# Remodeling a minibinder against a Rap1a domain protein

The target was a Rap1a immunity protein domain-containing protein from Hyphobacterium, possibly represented here by a single domain.

Target sequence: MLTVLAAALSLTAQTAEFTHDPDLLSQYMVQACQVQQVGRNGATEAENLPFCTCLDGELASNASDELYRIFALGSQGAIGEDAQIDAAMAQAESQRIFLEMPAEEQAGVQPVLQSAVLACRDEAPVTTSAQ

The binding site lay almost entirely on helices, mixing hydrophobic side chains with glutamines, arginines and small residues. An 84-residue minibinder met it mainly through its own helices 1 and 4.

Starting binder: SKKLEDKIKFILFFVKIYINVFKEEIGEKDPESLEKLIKLYNQKTEEGAKEILKLMKEIEKKHPEDVSEYQGIIIDFVEENLKN

Structure prediction before any mutation:
Amino acid sequence: MLTVLAAALSLTAQTAEFTHDPDLLSQYMVQACQVQQVGRNGATEAENLPFCTCLDGELASNASDELYRIFALGSQGAIGEDAQIDAAMAQAESQRIFLEMPAEEQAGVQPVLQSAVLACRDEAPVTTSAQ
Amino acid sequence: SKKLEDKIKFILFFVKIYINVFKEEIGEKDPESLEKLIKLYNQKTEEGAKEILKLMKEIEKKHPEDVSEYQGIIIDFVEENLKN
């Protein structure tokens, strides 16, 4: 009885702070991507959803769990007060995770991110008429 | 402080990625910006990183057709981490 309650509280606490749940991390990542892409290309959040969903899926599939958390948490500053978690603390957590990684795992950031963006290029909104 | 140093170290890692991409994609078109980026990067300071962010945005204005989504994502990541 006590052990079951402690496990349930542990799951609740995990979702209330810095989660390891890939579904929540996906929400964090996609939301931040949509906001950032609006500022970058002038398309709407909805128009940026296909690219951001693709990017999130590529990162979730190809990054280590720790690297994926770095991207999802580290990007929350873009959302500001609309973030589901404390953006400044999430960024600090992502920095801590990254700096504690071995250098060879840190070196994986560039190829993982670059391949994910290239795989998703065709999902980006068409904004040539806006130019 | 140690936290500030760790933040700047993290940010400069992504700046280095940007510089590598810039060198490959735009470097021959704008060698002056490349030289500036490298000099500022080598300062290893918060002030240097802030100046790099300003330069990244100026480069976007100069070379709007050449700034890829990959470079844009890196720029935004650097900016958001510098704010805090």

All structures were modeled rather than measured, so every effect on binding is a prediction.

## Step 1: F13→M + E60→Y

In the starting binder, F13 on helix 1 lay against target F98, Q106 and V109, while E60 on helix 3 formed a salt bridge with target R40. F13→M + E60→Y was predicted to underperform that design by a wide margin and was dropped.

The variant could not be placed reliably on the target. Losing the ring, the charge or both may have been responsible.

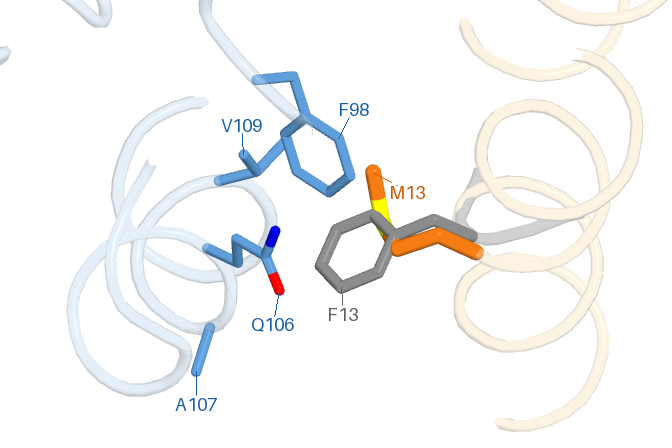
F13→M near target F98, Q106 and V109, with the old side chain gray, the new one orange and target residues blue. In every panel, a dashed line is a polar contact in that particular model; a bond that most other predictions lack is treated as absent in the text.

## Step 2: F13→R

F13→R exchanged the ring touching target F98, Q106 and V109 for a flexible, charged side chain. The modeled interaction suffered, and F13 was retained.

Arginine kept only the F98 contact, although binder I17 now reached target V109. A narrow chain probably covered this patch less well than a broad ring.

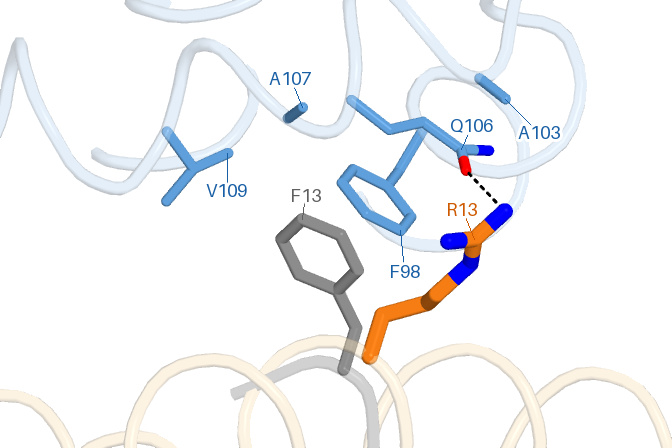
F13→R beside target F98, Q106 and V109.

## Step 3: E69→W

Binder E69, on helix 4, only grazed target Q37, F51 and V117. E69→W seemed inconsequential for predicted binding and was not adopted.

Tryptophan settled against those same residues, while binder N84 lost contact with target A88. The added packing brought no evident benefit, a reminder that contact alone does not establish a good fit.

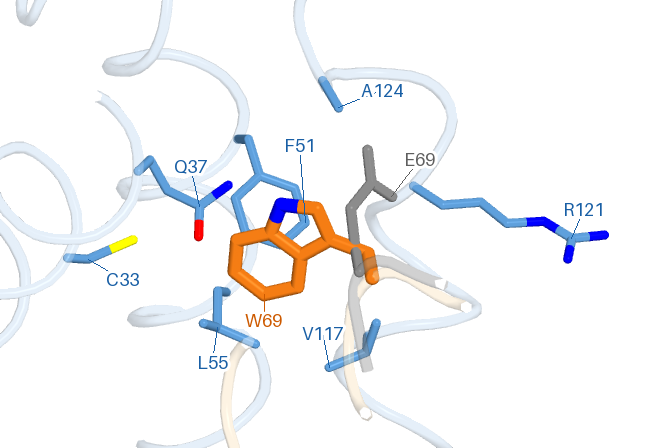
E69→W among target Q37, F51, V117 and R121.

## Step 4: Y70→K

Binder Y70, also on helix 4, rested on target L113, Q114 and V117. With Y70→K, the binder likely ranked far below the best design so far in predicted binding, so tyrosine stayed.

No dependable binding arrangement emerged. Burying a charge against leucine and valine would require giving up water without a compensating partner, a plausible source of the loss.

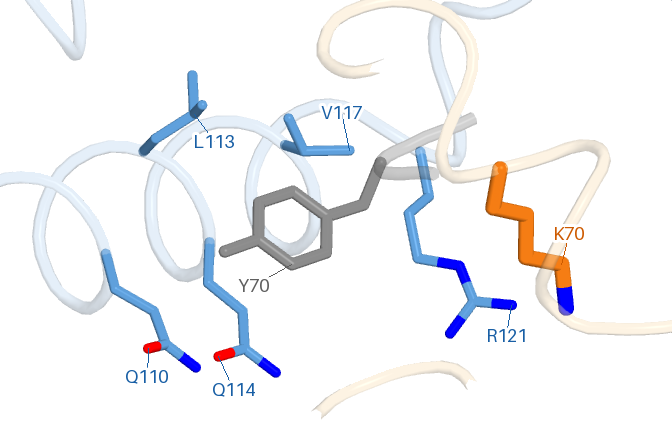
Y70→K overlaid on the earlier design's pose, with target L113, Q114 and V117.

## Step 5: E80→M

Binder E80, late in helix 4, contacted target G77 and A78 and made a backbone hydrogen bond to target Q91. E80→M matched the best design so far in predicted binding and was set aside.

Methionine touched target Q36, S75 and A78, and the backbone bond survived. The negative charge therefore appeared dispensable.

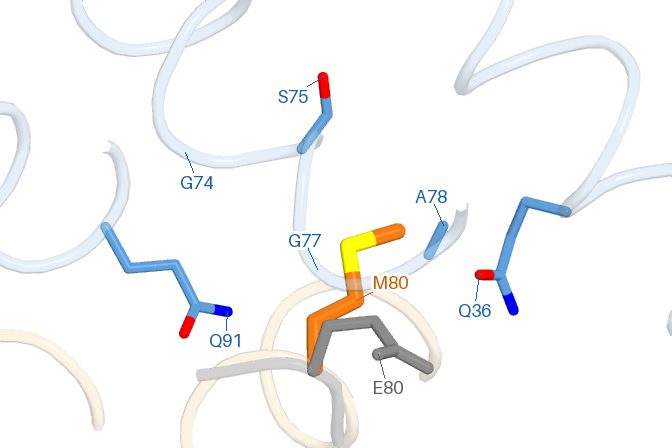
E80→M near target Q36, S75, G77, A78 and Q91.

## Step 6: F10→L

F10, on binder helix 1, nestled against target I70, Q95 and F98. The predicted interaction suffered severely with F10→L, which was discarded.

The position of the binder became uncertain. Leucine is hydrophobic but smaller and not flat, suggesting that this site needed the reach or aromatic face of phenylalanine.

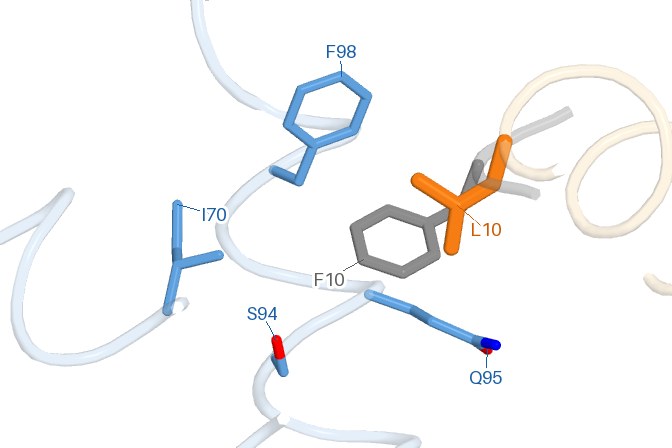
F10→L among target I70, S94, Q95 and F98.

## Step 7: D6→L

Binder D6, early in helix 1, touched target L99. D6→L appeared to make little difference to predicted binding, and aspartate remained.

Leucine preserved the L99 contact. Pairing hydrophobic side chains helps most when they become buried, so this position may have been too exposed to profit.

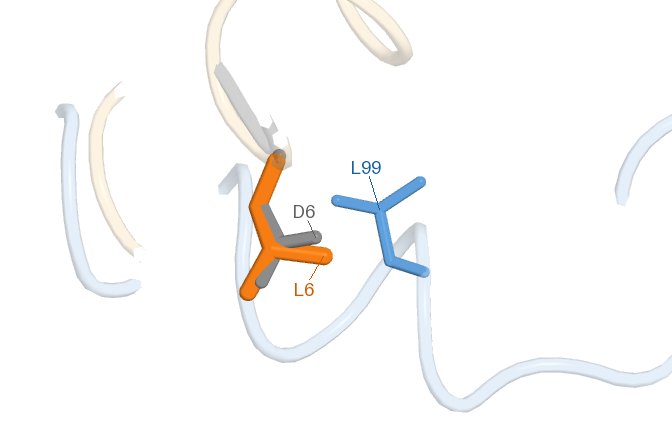
D6→L next to target L99.

## Step 8: D6→E

D6→E lengthened the same binder side chain beside target L99 while preserving its charge. The variant was predicted to rank alongside the best design so far and did not replace it.

Glutamate still touched L99, and binder I17 picked up target V109. Together with step 7, this suggested that neither charge nor exact length mattered much at position 6.

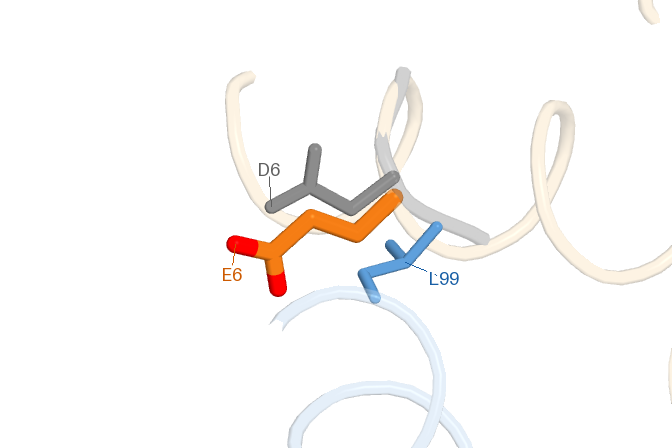
D6→E next to target L99.

## Step 9: K7→I + N81→Q

Binder K7 on helix 1 leaned on target Q95, and binder N81 on helix 4 hydrogen-bonded to the same glutamine. K7→I + N81→Q greatly underperformed the best design so far in predicted binding and was rejected.

The model offered no trustworthy complex. Altering both partners of Q95 may have disrupted that region, but neither substitution could be blamed individually.

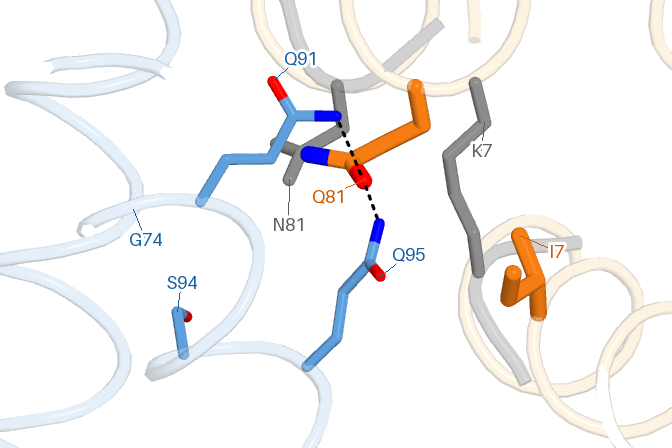
K7→I + N81→Q around target G74, Q91, S94 and Q95.

## Step 10: I17→S

Binder I17, on helix 1, lay against target Q110. The modeled interaction was essentially unaffected by I17→S, which was not carried forward.

Serine remained in contact and added a hydrogen bond to Q110, while binder Y70 lost its packing on target V117. The polar bond may have offset the lost hydrophobic surface.

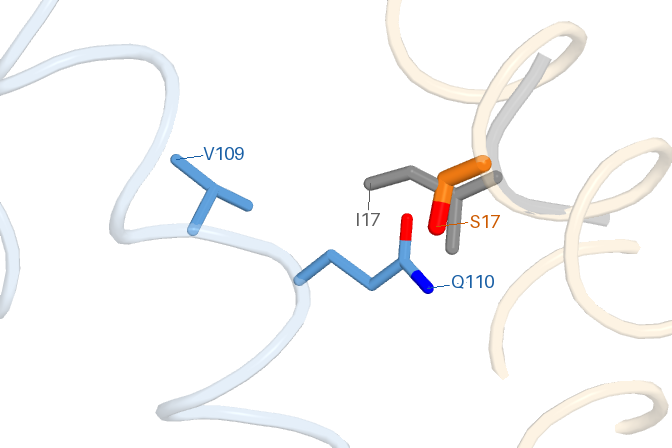
I17→S beside target V109 and Q110.

## Step 11: E60→I + D76→E

Binder E60 and D76 both formed salt bridges with target R40, and D76, on helix 4, also packed against R40 and target Q36. E60→I + D76→E seemed highly unfavorable to predicted binding, so both original residues stayed.

No convincing pose was found. One substitution removed a charge and the other extended a carboxylate's reach; either could have upset the pairing with R40.

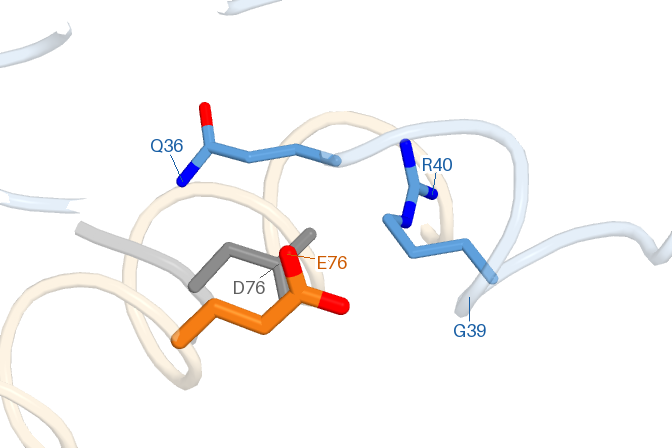
D76→E near target Q36, G39 and R40.

## Step 12: K7→N

K7→N shortened and neutralized the binder side chain resting on target Q95. The variant likely ranked below the best design so far in predicted binding and was dropped.

Asparagine hydrogen-bonded to Q95, but binder F10 lost target I70 and binder N84 lost target A88. Lysine's long, unbranched stem may have supported the surrounding packing better.

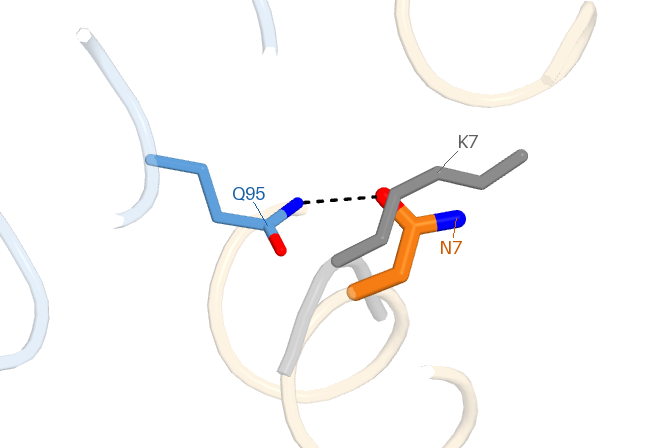
K7→N beside target Q95.

## Step 13: Y70→R + E80→Y

Binder Y70 covered target L113, Q114 and V117, while binder E80 met target G77, A78 and Q91. Y70→R + E80→Y was predicted to underperform the best design so far badly and was discarded.

Its placement was unresolved. A poorly tolerated positive charge at position 70 would agree with step 4, although the bulky tyrosine at 80 could also have contributed.

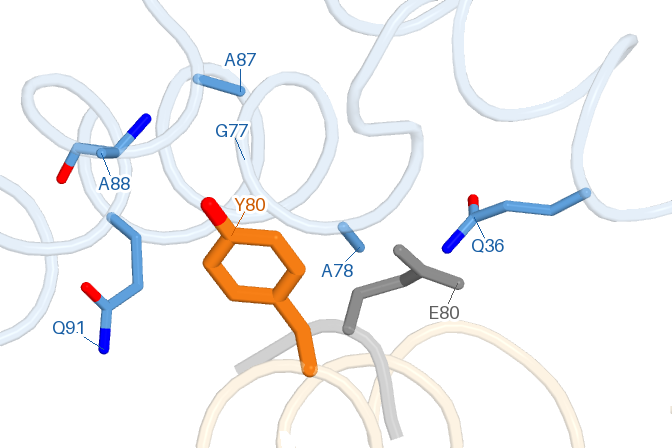
E80→Y near target Q36, G77, A78 and Q91.

## Step 14: F13→L

F13→L put a smaller hydrophobic residue at the binder position facing target F98, Q106 and V109. The predicted interaction suffered, and phenylalanine stayed.

Leucine reached only F98. Binder I17 gained target V109, but binder K7, F10 and N84 lost target Q95, I70 and A88, respectively. Hydrophobicity alone apparently could not replace the ring.

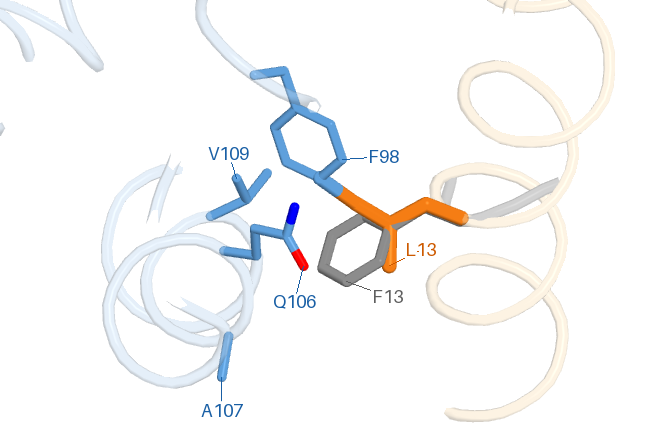
F13→L beside target F98, Q106 and V109.

## Step 15: F13→S

F13→S reduced the binder's ring against target F98, Q106 and V109 to a small polar group. It seemed unfavorable to predicted binding and was not kept.

Serine likewise touched only F98. Binder I17 again gained target V109, while binder F10 and N84 lost target I70 and A88. Charged, aliphatic and polar replacements had now all let go of Q106 and V109, implicating the ring's shape.

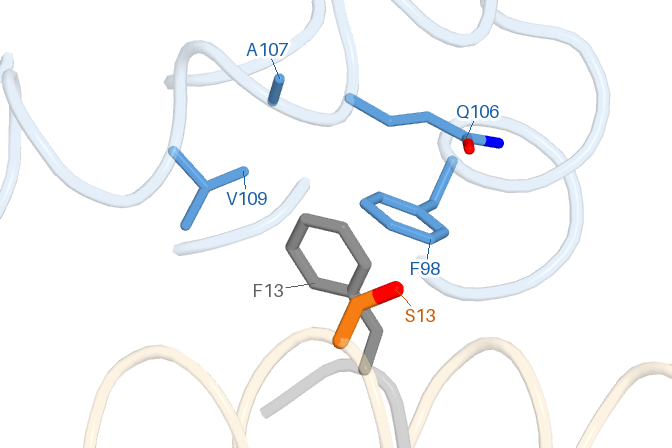
F13→S beside target F98, Q106 and V109.

## Step 16: F77→Y

Binder F77, on helix 4, lay over target G74 and S75. With F77→Y, predicted binding likely fell below that of the best design so far, which remained unchanged.

Tyrosine kept G74 but not S75, and binder K7 and F10 lost target Q95 and I70. Glycine lets a ring approach the backbone closely, perhaps leaving little room for an added hydroxyl.

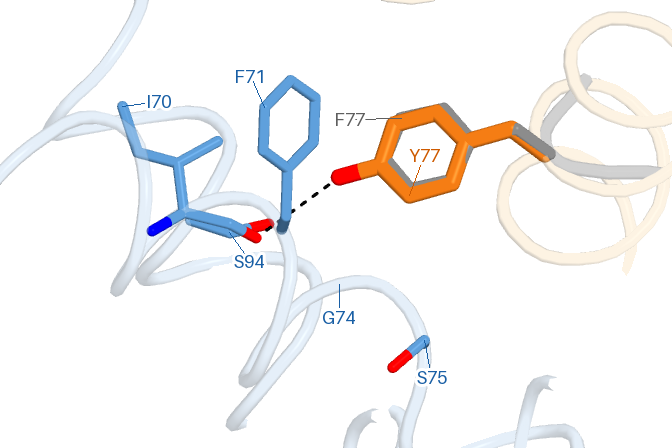
F77→Y among target I70, F71, G74 and S75.

## Step 17: E69→L

E69→L replaced the binder glutamate that skimmed target Q37, F51 and V117. It was predicted to outperform the starting binder by a wide margin and became the best design so far.

Leucine packed against target F51, V117 and R121. Binder I73 also reached V117, and binder Y70 hydrogen-bonded to the backbone of target Q110, although binder N81 lost its bond to target Q95. Since tryptophan had made no appreciable difference, the gain probably reflected a compact hydrophobic shape that let neighboring residues settle.

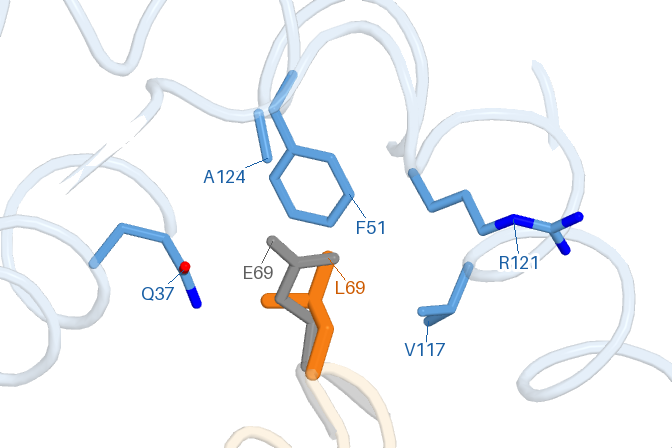
E69→L among target F51, V117, R121 and A124.

## Step 18: Q71→M + N81→Q

In the design carrying L69, binder Q71 on helix 4 had no persistent target contact, and binder N81 hydrogen-bonded to the backbone of target G74. The modeled interaction benefited from Q71→M + N81→Q, and both were carried forward.

M71 also made no lasting contact. Q81 kept the G74 bond and added packing against target Q91. Its longer reach may have helped, but an indirect effect of methionine could not be excluded. N81→Q had also appeared in step 9, with a different partner and background, so its own contribution remained unknown.

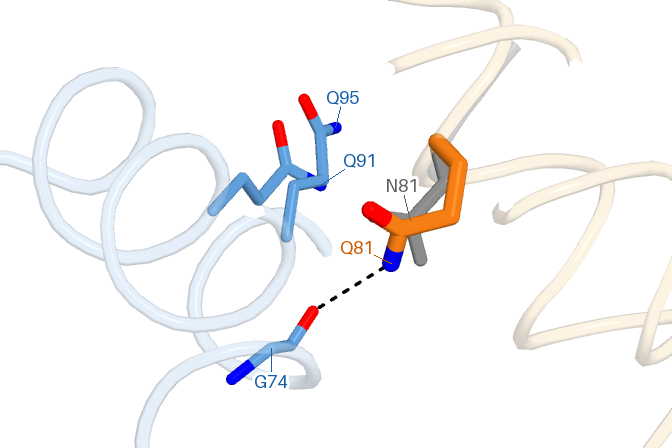
N81→Q near target G74, Q91 and Q95.

## Step 19: Y70→L

Binder Y70 still rested on target L113, Q114 and V117. Placed in the best design so far, Y70→L seemed favorable to predicted binding and was adopted.

Leucine preserved that packing. Binder F10 gained target S94, binder F14 moved from target V109 to F71, and binder N20 hydrogen-bonded to target Q110. Binder K9 and I73 lost target L99 and V117, respectively. In this background, the patch apparently needed a nonpolar surface but not a ring, and the smaller residue may have let helix 1 reseat.

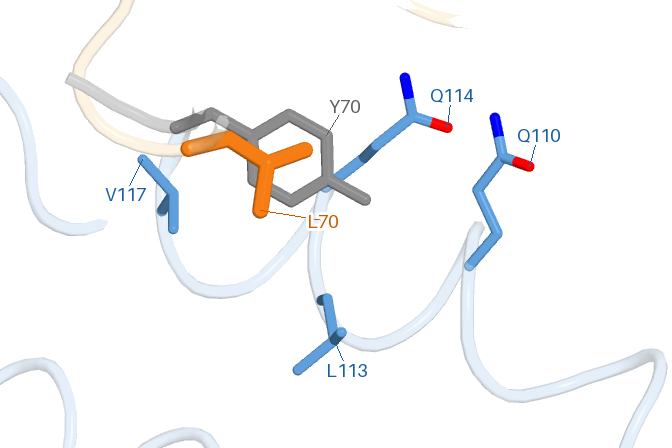
Y70→L against target L113, Q114 and V117.

## The resulting design

The best design overall carried E69→L + Y70→L + Q71→M + N81→Q. It was predicted to bind far better than the starting binder, with a confidently modeled interface.

Final binder: SKKLEDKIKFILFFVKIYINVFKEEIGEKDPESLEKLIKLYNQKTEEGAKEILKLMKEIEKKHPEDVSLLMGIIIDFVEEQLKN

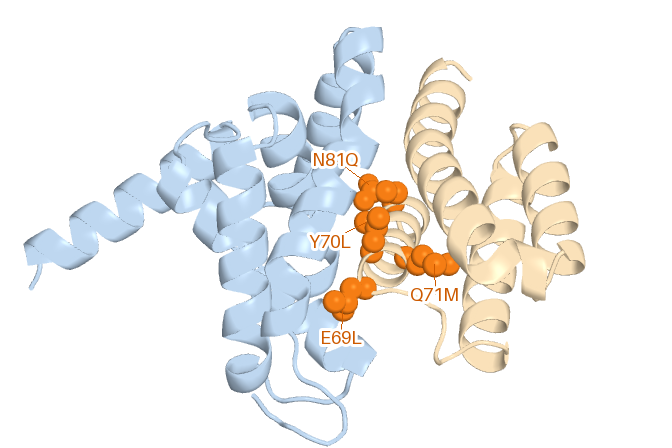
The final complex, with the target pale blue, the binder pale orange and the side chains that differ from the start as orange spheres.

## What the predictions favor

On binder helix 1, the predictions favored phenylalanine at 10 and 13, flanking target F98. On helix 4, they favored leucine at 69 and 70, around target V117, and phenylalanine at 77, over target G74.

Polar contacts completed the interface. Binder E60 and D76 paired with target R40, binder K7 lay against target Q95, and binder Q81 bonded to target G74 and Q91. The support for the acidic pair, and for Q81 with M71, came only from combined substitutions. Binder positions 6, 17 and 80 tolerated the single replacements tried.

The predictions argued against removing the rings at binder positions 10 and 13, putting asparagine at 7, placing a positive charge at 70 or adding a hydroxyl at 77. They favored side chains shaped to each patch: at position 69, tryptophan added contact with no predicted benefit, whereas the smaller leucine brought a large one.